Arg22 stands on a helix of the target, a TusA family sulfurtransferase from Pasteurellaceae, with its long, positively charged side chain among the nonpolar Met, Ala and Leu residues of the binding site. A strand runs alongside this helix, and the binder is a nanobody.

Target sequence: MVNYSLDLTAYRCPLPLFMAKRAIKLLSVDEQLCIHLHQDAILQDFVYLCEKHSCQIETLKHNSDNSIILITKK

Starting nanobody: DVQLQASGGGSVQAGGSLRLSCVASQNISSFNTVGWYRQVPGSQRERVALIEGLLILYAGSVEGRFTISRDNAKNSIYLQMNNLKPEDSAVYYCRAESSGAYWGQGTQVTVSS

Numbering runs sequentially along each chain, not by an antibody scheme. At the start, the nanobody's CDR2 and nearby framework meet both helix and strand. All structures and binding outcomes here are computational estimates, and none has been measured.

## Candidate 1: positions 54 and 57

Problem: What happens with isoleucine in place of the binder's Leu54 and phenylalanine in place of Leu57?

Solution: The pair is expected to reduce affinity sharply. Leu54 originally grazes target Tyr11 and Met19, and Leu57 rests against target Tyr4. The candidate has no reliable bound structure, so neither swap can be singled out, and the starting nanobody remains the working design.

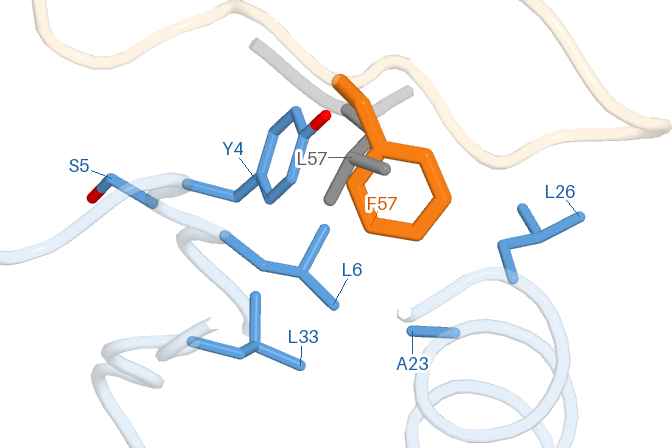
Phenylalanine (orange) in place of Leu57 (gray), with target residues including Tyr4, Ala23 and Leu26 in blue. Here and below, any dashes link polar atoms that lie close in one sampled model; the text counts only contacts that most of the models share.

## Candidate 2: position 54

Problem: How does aspartate in place of Leu54 fare?

Solution: The predicted effect is positive. Where leucine makes only glancing contact, aspartate forms a salt bridge with target Arg22, while binder Glu52 loses its own bridge to that arginine. Position 54 may be the better place from which to offer a negative charge. Asp54 joins the working design.

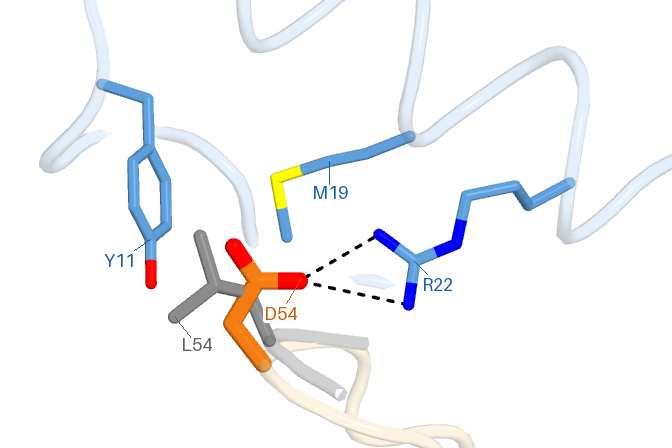
Aspartate in place of Leu54, with target Tyr11, Met19 and Arg22.

## Candidate 3: positions 56 and 57

Problem: What comes of phenylalanine in place of Ile56 together with isoleucine in place of Leu57?

Solution: These swaps are predicted to stabilize the complex greatly, and both are carried forward. Ile57 keeps the contact with target Tyr4 and adds target Ala23, perhaps because its branching fits between strand and helix. Phe56 only brushes target Ser5 and Leu6, much as Ile56 brushes Leu6. Binder Arg47 also gains a hydrogen bond to the backbone of target Leu26. The credit belongs to the pair.

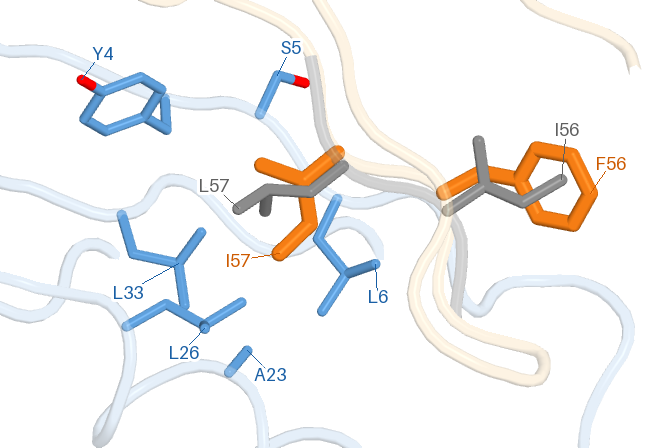
Phenylalanine in place of Ile56 and isoleucine in place of Leu57, with target Tyr4, Ser5, Leu6 and Ala23.

## Candidate 4: positions 52 and 55

Problem: What follows from leucine in place of Glu52 and tryptophan in place of Leu55?

Solution: The combination is predicted to be strongly deleterious and is dropped. In the working design, Glu52 makes a backbone hydrogen bond with target Arg22, and Leu55 nestles among target Leu6, Met19, Arg22 and Ala23. Tryptophan may be too large there, but no dependable complex emerges, and the two effects cannot be separated.

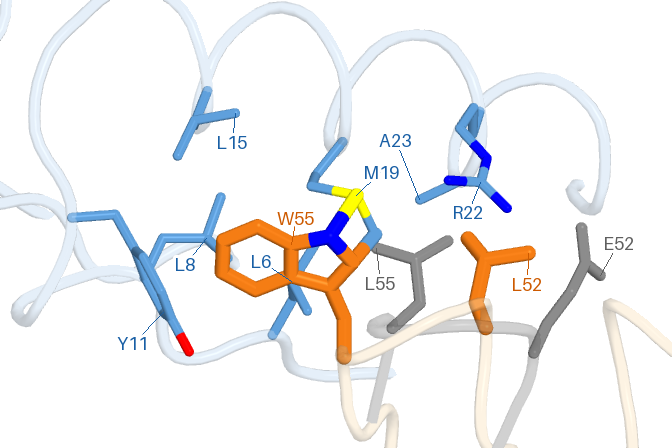
Leucine in place of Glu52 and tryptophan in place of Leu55, with target Leu6, Met19, Arg22 and Ala23.

## Candidate 5: positions 54 and 57

Problem: What about restoring leucine in place of both Asp54 and Ile57?

Solution: This candidate is far inferior by the score. Leu54 touches target Leu15 but cannot pair with target Arg22, Leu57 holds target Tyr4 without Ala23, and binder Leu55 loses target Met19. Binder Glu52 regains its salt bridge to Arg22, which apparently does not compensate. Asp54 and Ile57 stay.

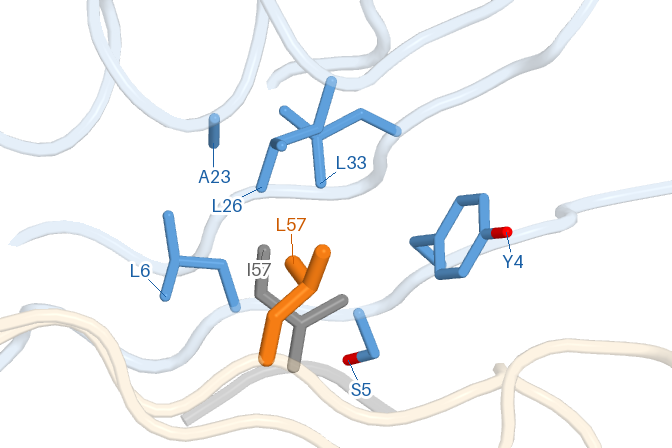
Leucine in place of Ile57, with target Tyr4, Ala23 and Leu26.

## Candidate 6: position 99

Problem: What does arginine in place of Ser99 do?

Solution: It is predicted to be neutral and is not kept. Neither side chain at this CDR3 position makes lasting contact with the target, which probably explains why the added size and charge matter so little.

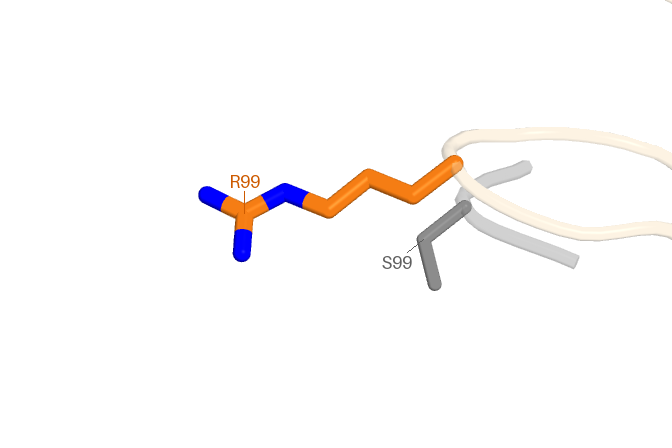
Arginine in place of Ser99, with no target residue close enough to draw.

## Candidate 7: position 58

Problem: How does the complex respond to glycine in place of Tyr58?

Solution: The swap is predicted to destabilize it severely, so Tyr58 stays. Tyr58 shares a backbone-to-backbone hydrogen bond with target Ser5, whereas the glycine candidate cannot be placed with confidence. Glycine has the same backbone groups, but its flexibility and missing side chain may loosen the segment that presents them.

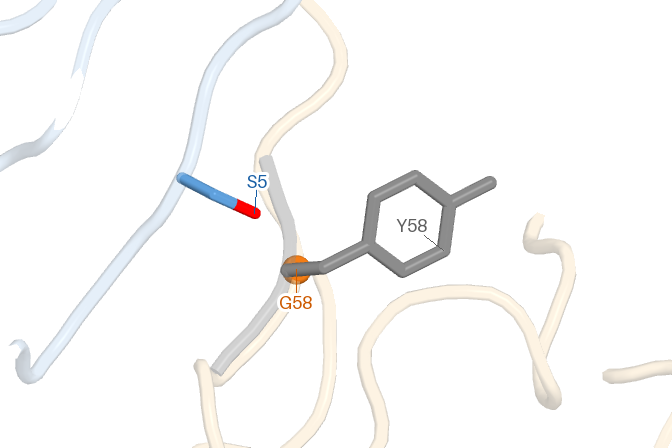
Glycine in place of Tyr58, with target Ser5.

## Candidate 8: position 28

Problem: What is the effect of leucine in place of Ile28?

Solution: Affinity is expected to stay about the same. Both residues are nonpolar and alike in size, and neither engages the target steadily from this spot in CDR1. The working design keeps Ile28.

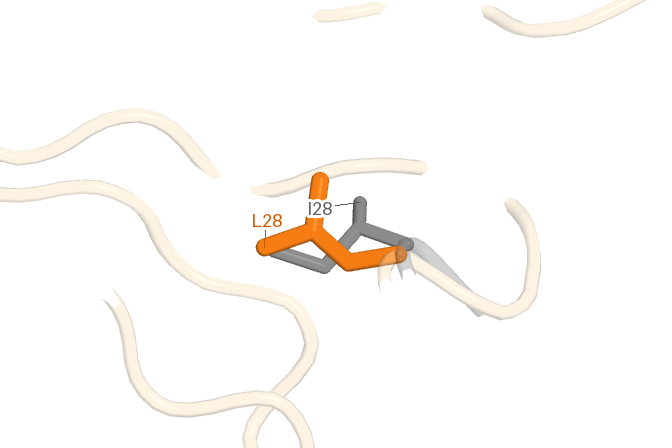
Leucine in place of Ile28, with no target residue near enough to show.

## Candidate 9: position 54

Problem: How does valine in place of Asp54 perform?

Solution: The predicted effect is strongly negative. Valine has no charge to sustain the salt bridge with target Arg22, a likely reason that no convincing bound arrangement appears. Asp54 is retained.

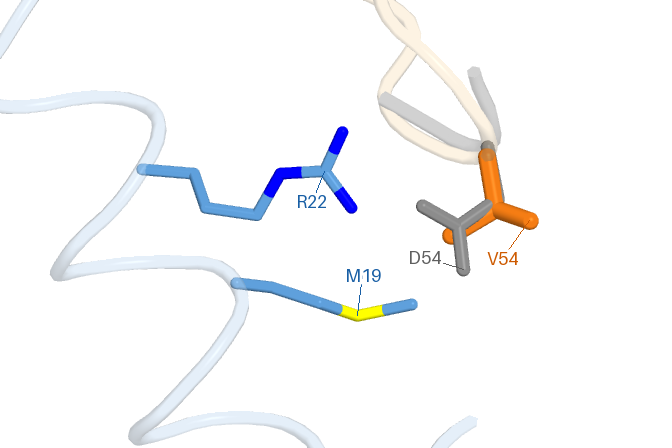
Valine in place of Asp54, with target Met19 and Arg22.

## Candidate 10: position 54

Problem: And what of a polar residue, glutamine in place of Asp54?

Solution: It is expected to reduce affinity greatly and is set aside. The salt bridge gives way to faint contacts with target Tyr11, Met19 and Arg22. Glutamine is longer and uncharged, which suggests that polarity alone cannot replace aspartate's short reach and negative charge.

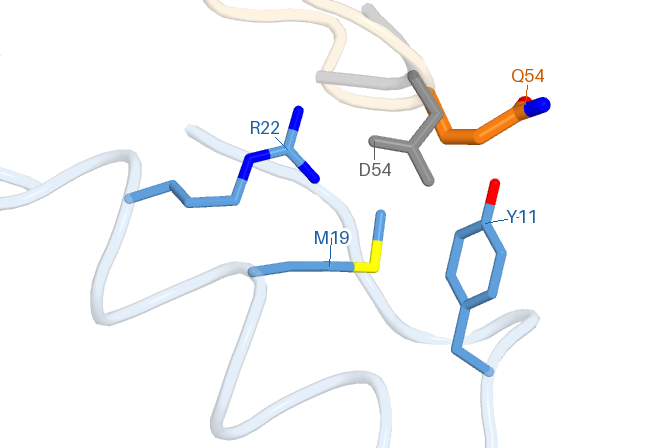
Glutamine in place of Asp54, with target Tyr11, Met19 and Arg22.

## Candidate 11: positions 54 and 56

Problem: What results from alanine in place of Asp54 and threonine in place of Phe56?

Solution: Together they are predicted to be highly deleterious, and neither is adopted. They remove the charge facing target Arg22 and the ring skimming target Ser5 and Leu6, leaving no trustworthy model of the complex. Losing aspartate could be enough, judging by the single swaps there, though threonine may contribute.

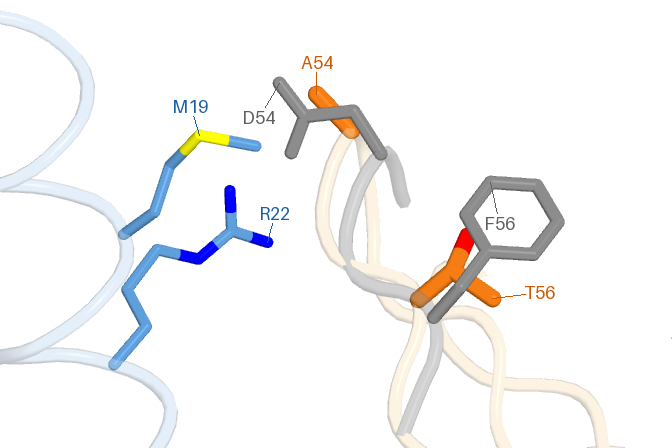
Alanine in place of Asp54 and threonine in place of Phe56, with target Met19 and Arg22.

## Candidate 12: position 57

Problem: How does phenylalanine in place of Ile57 compare?

Solution: By the score it is inferior, and Ile57 stays. The ring keeps the contacts with target Tyr4 and Ala23 and also reaches target Leu26 and Leu33. Those additions do not explain the decline, although a bulky, rigid ring may fit less comfortably between strand and helix.

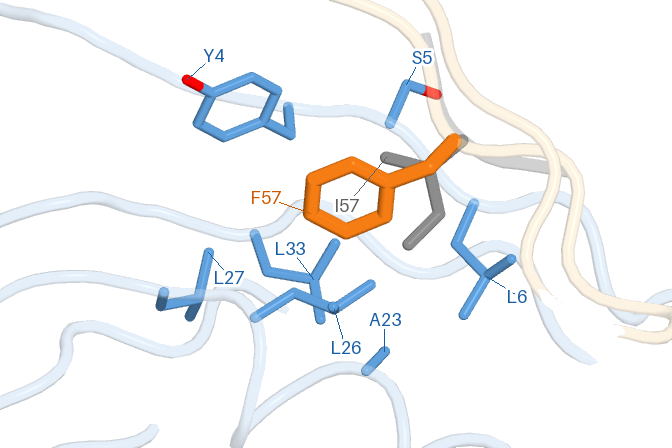
Phenylalanine in place of Ile57, with target Tyr4, Ala23, Leu26 and Leu33.

## Candidate 13: position 55

Problem: What happens with tyrosine in place of Leu55?

Solution: This swap is predicted to destabilize the complex greatly. Leucine fits against target Leu6, Met19, Arg22 and Ala23, while tyrosine yields no reliable placement of the binder. As with the tryptophan candidate, a large aromatic group may overfill this mostly nonpolar patch. Leu55 remains.

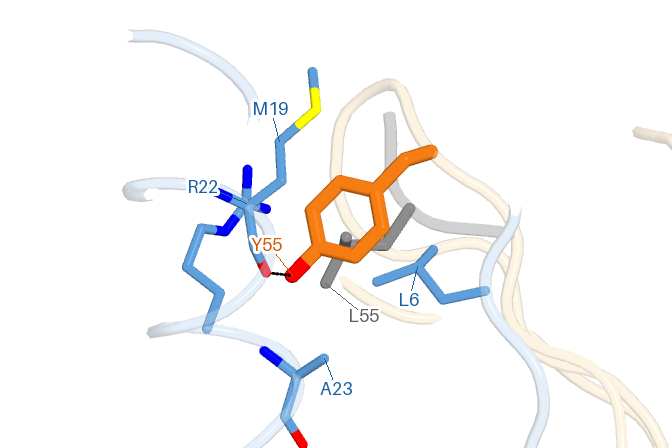
Tyrosine in place of Leu55, with target Leu6, Met19, Arg22 and Ala23.

## Candidate 14: position 56

Problem: What does glutamine in place of Phe56 bring?

Solution: Its predicted effect is negative, so Phe56 is kept. Both side chains merely skim target Ser5 and Leu6, and the contacts therefore leave the difference unexplained.

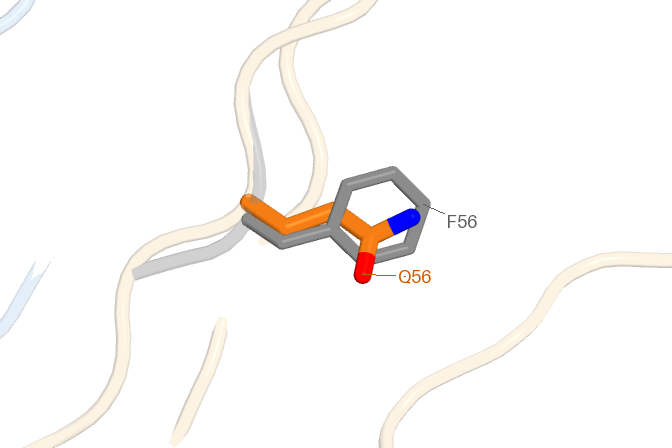
Glutamine in place of Phe56, with no target residue close enough to draw.

## Candidate 15: position 59

Problem: How does leucine in place of Ala59 turn out?

Solution: It is expected to enhance affinity, and Leu59 enters the working design. Alanine lightly touches target Asn3 and Tyr4, and leucine extends that touch to target Val2. Extra nonpolar cover at the start of the strand may help, though such faint contacts make this uncertain.

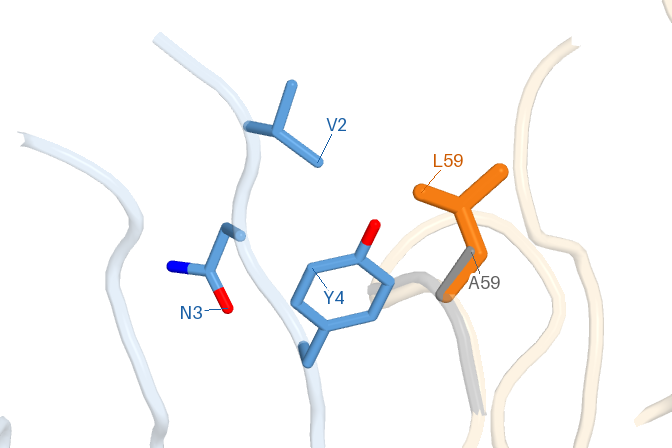
Leucine in place of Ala59, with target Val2, Asn3 and Tyr4.

## Candidate 16: position 58

Problem: What comes of phenylalanine in place of Tyr58?

Solution: The swap is predicted to be neutral, and Tyr58 stays. The backbone hydrogen bond with target Ser5 persists. Set beside the glycine result, this suggests that the hydroxyl is dispensable while a substantial side chain helps hold the backbone in shape.

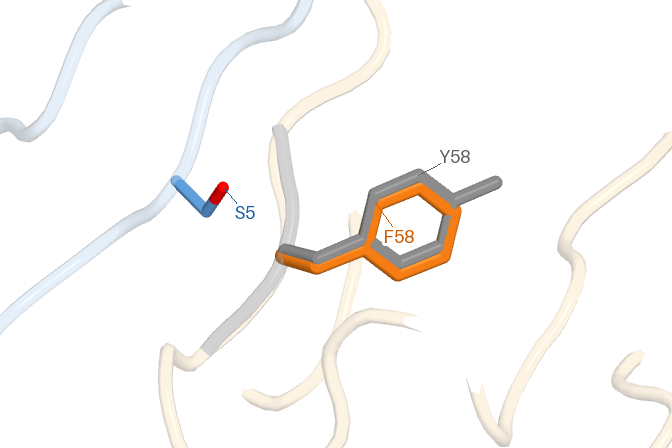
Phenylalanine in place of Tyr58, with target Ser5.

## Candidate 17: positions 53 and 57

Problem: What follows from glutamine in place of Gly53 and phenylalanine in place of Ile57?

Solution: The pair is expected to reduce affinity and is not kept. Gln53 hydrogen-bonds to target Arg22, which glycine hardly reaches, and Phe57 adds target Leu26, Leu27 and Leu33 to Tyr4 and Ala23. Phenylalanine is unfavorable alone and may account for the loss, while glutamine's own effect is unknown.

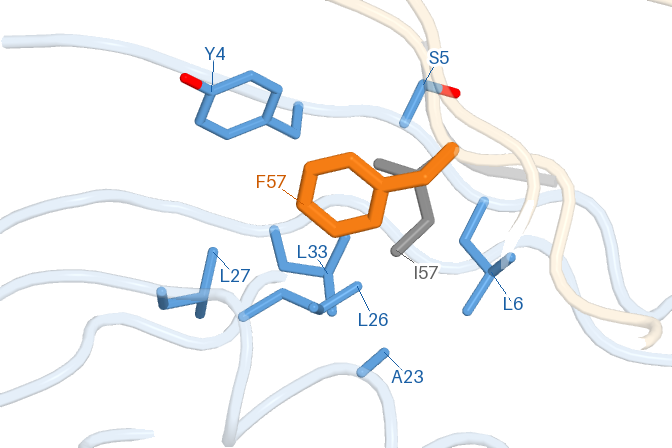
Phenylalanine in place of Ile57, with target Tyr4, Ala23, Leu26, Leu27 and Leu33.

## What the predictions favor

The best design overall is candidate 15, which carries Asp54, Phe56, Ile57 and Leu59. It is far superior to the starting nanobody by the score, and its interface is predicted with confidence.

Final sequence: DVQLQASGGGSVQAGGSLRLSCVASQNISSFNTVGWYRQVPGSQRERVALIEGDLFIYLGSVEGRFTISRDNAKNSIYLQMNNLKPEDSAVYYCRAESSGAYWGQGTQVTVSS

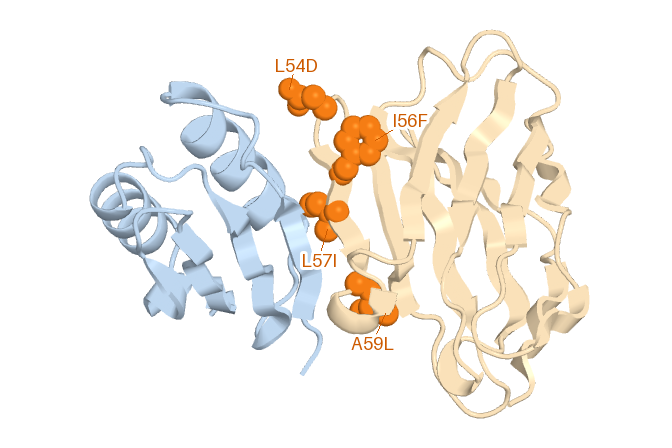
The final complex, with the target pale blue, the binder pale orange and side chains that differ from the start as orange spheres.

The predictions favor an interface carried by CDR2 and the adjoining framework. Facing the target helix, they call for aspartate at binder position 54 to pair with Arg22, and leucine at 55 to fit among Leu6, Met19, Arg22 and Ala23. Isoleucine at 57 spans target Tyr4 and Ala23, while binder Leu50 and Glu52 lie against target Leu26.

Along the target strand, binder Tyr58 and Gly60 make backbone hydrogen bonds with Ser5 and Asn3, and either tyrosine or phenylalanine serves at 58. Binder Arg47 engages target Tyr4, Leu26 and Glu31. Despite their light contacts, phenylalanine is preferred to glutamine at 56, and leucine to alanine at 59.

The predictions argue against uncharged residues at 54, large aromatic rings at 55 or 57, and glycine at 58. On this target they seem to reward a well-placed charge and a snug aliphatic fit more than added contacts.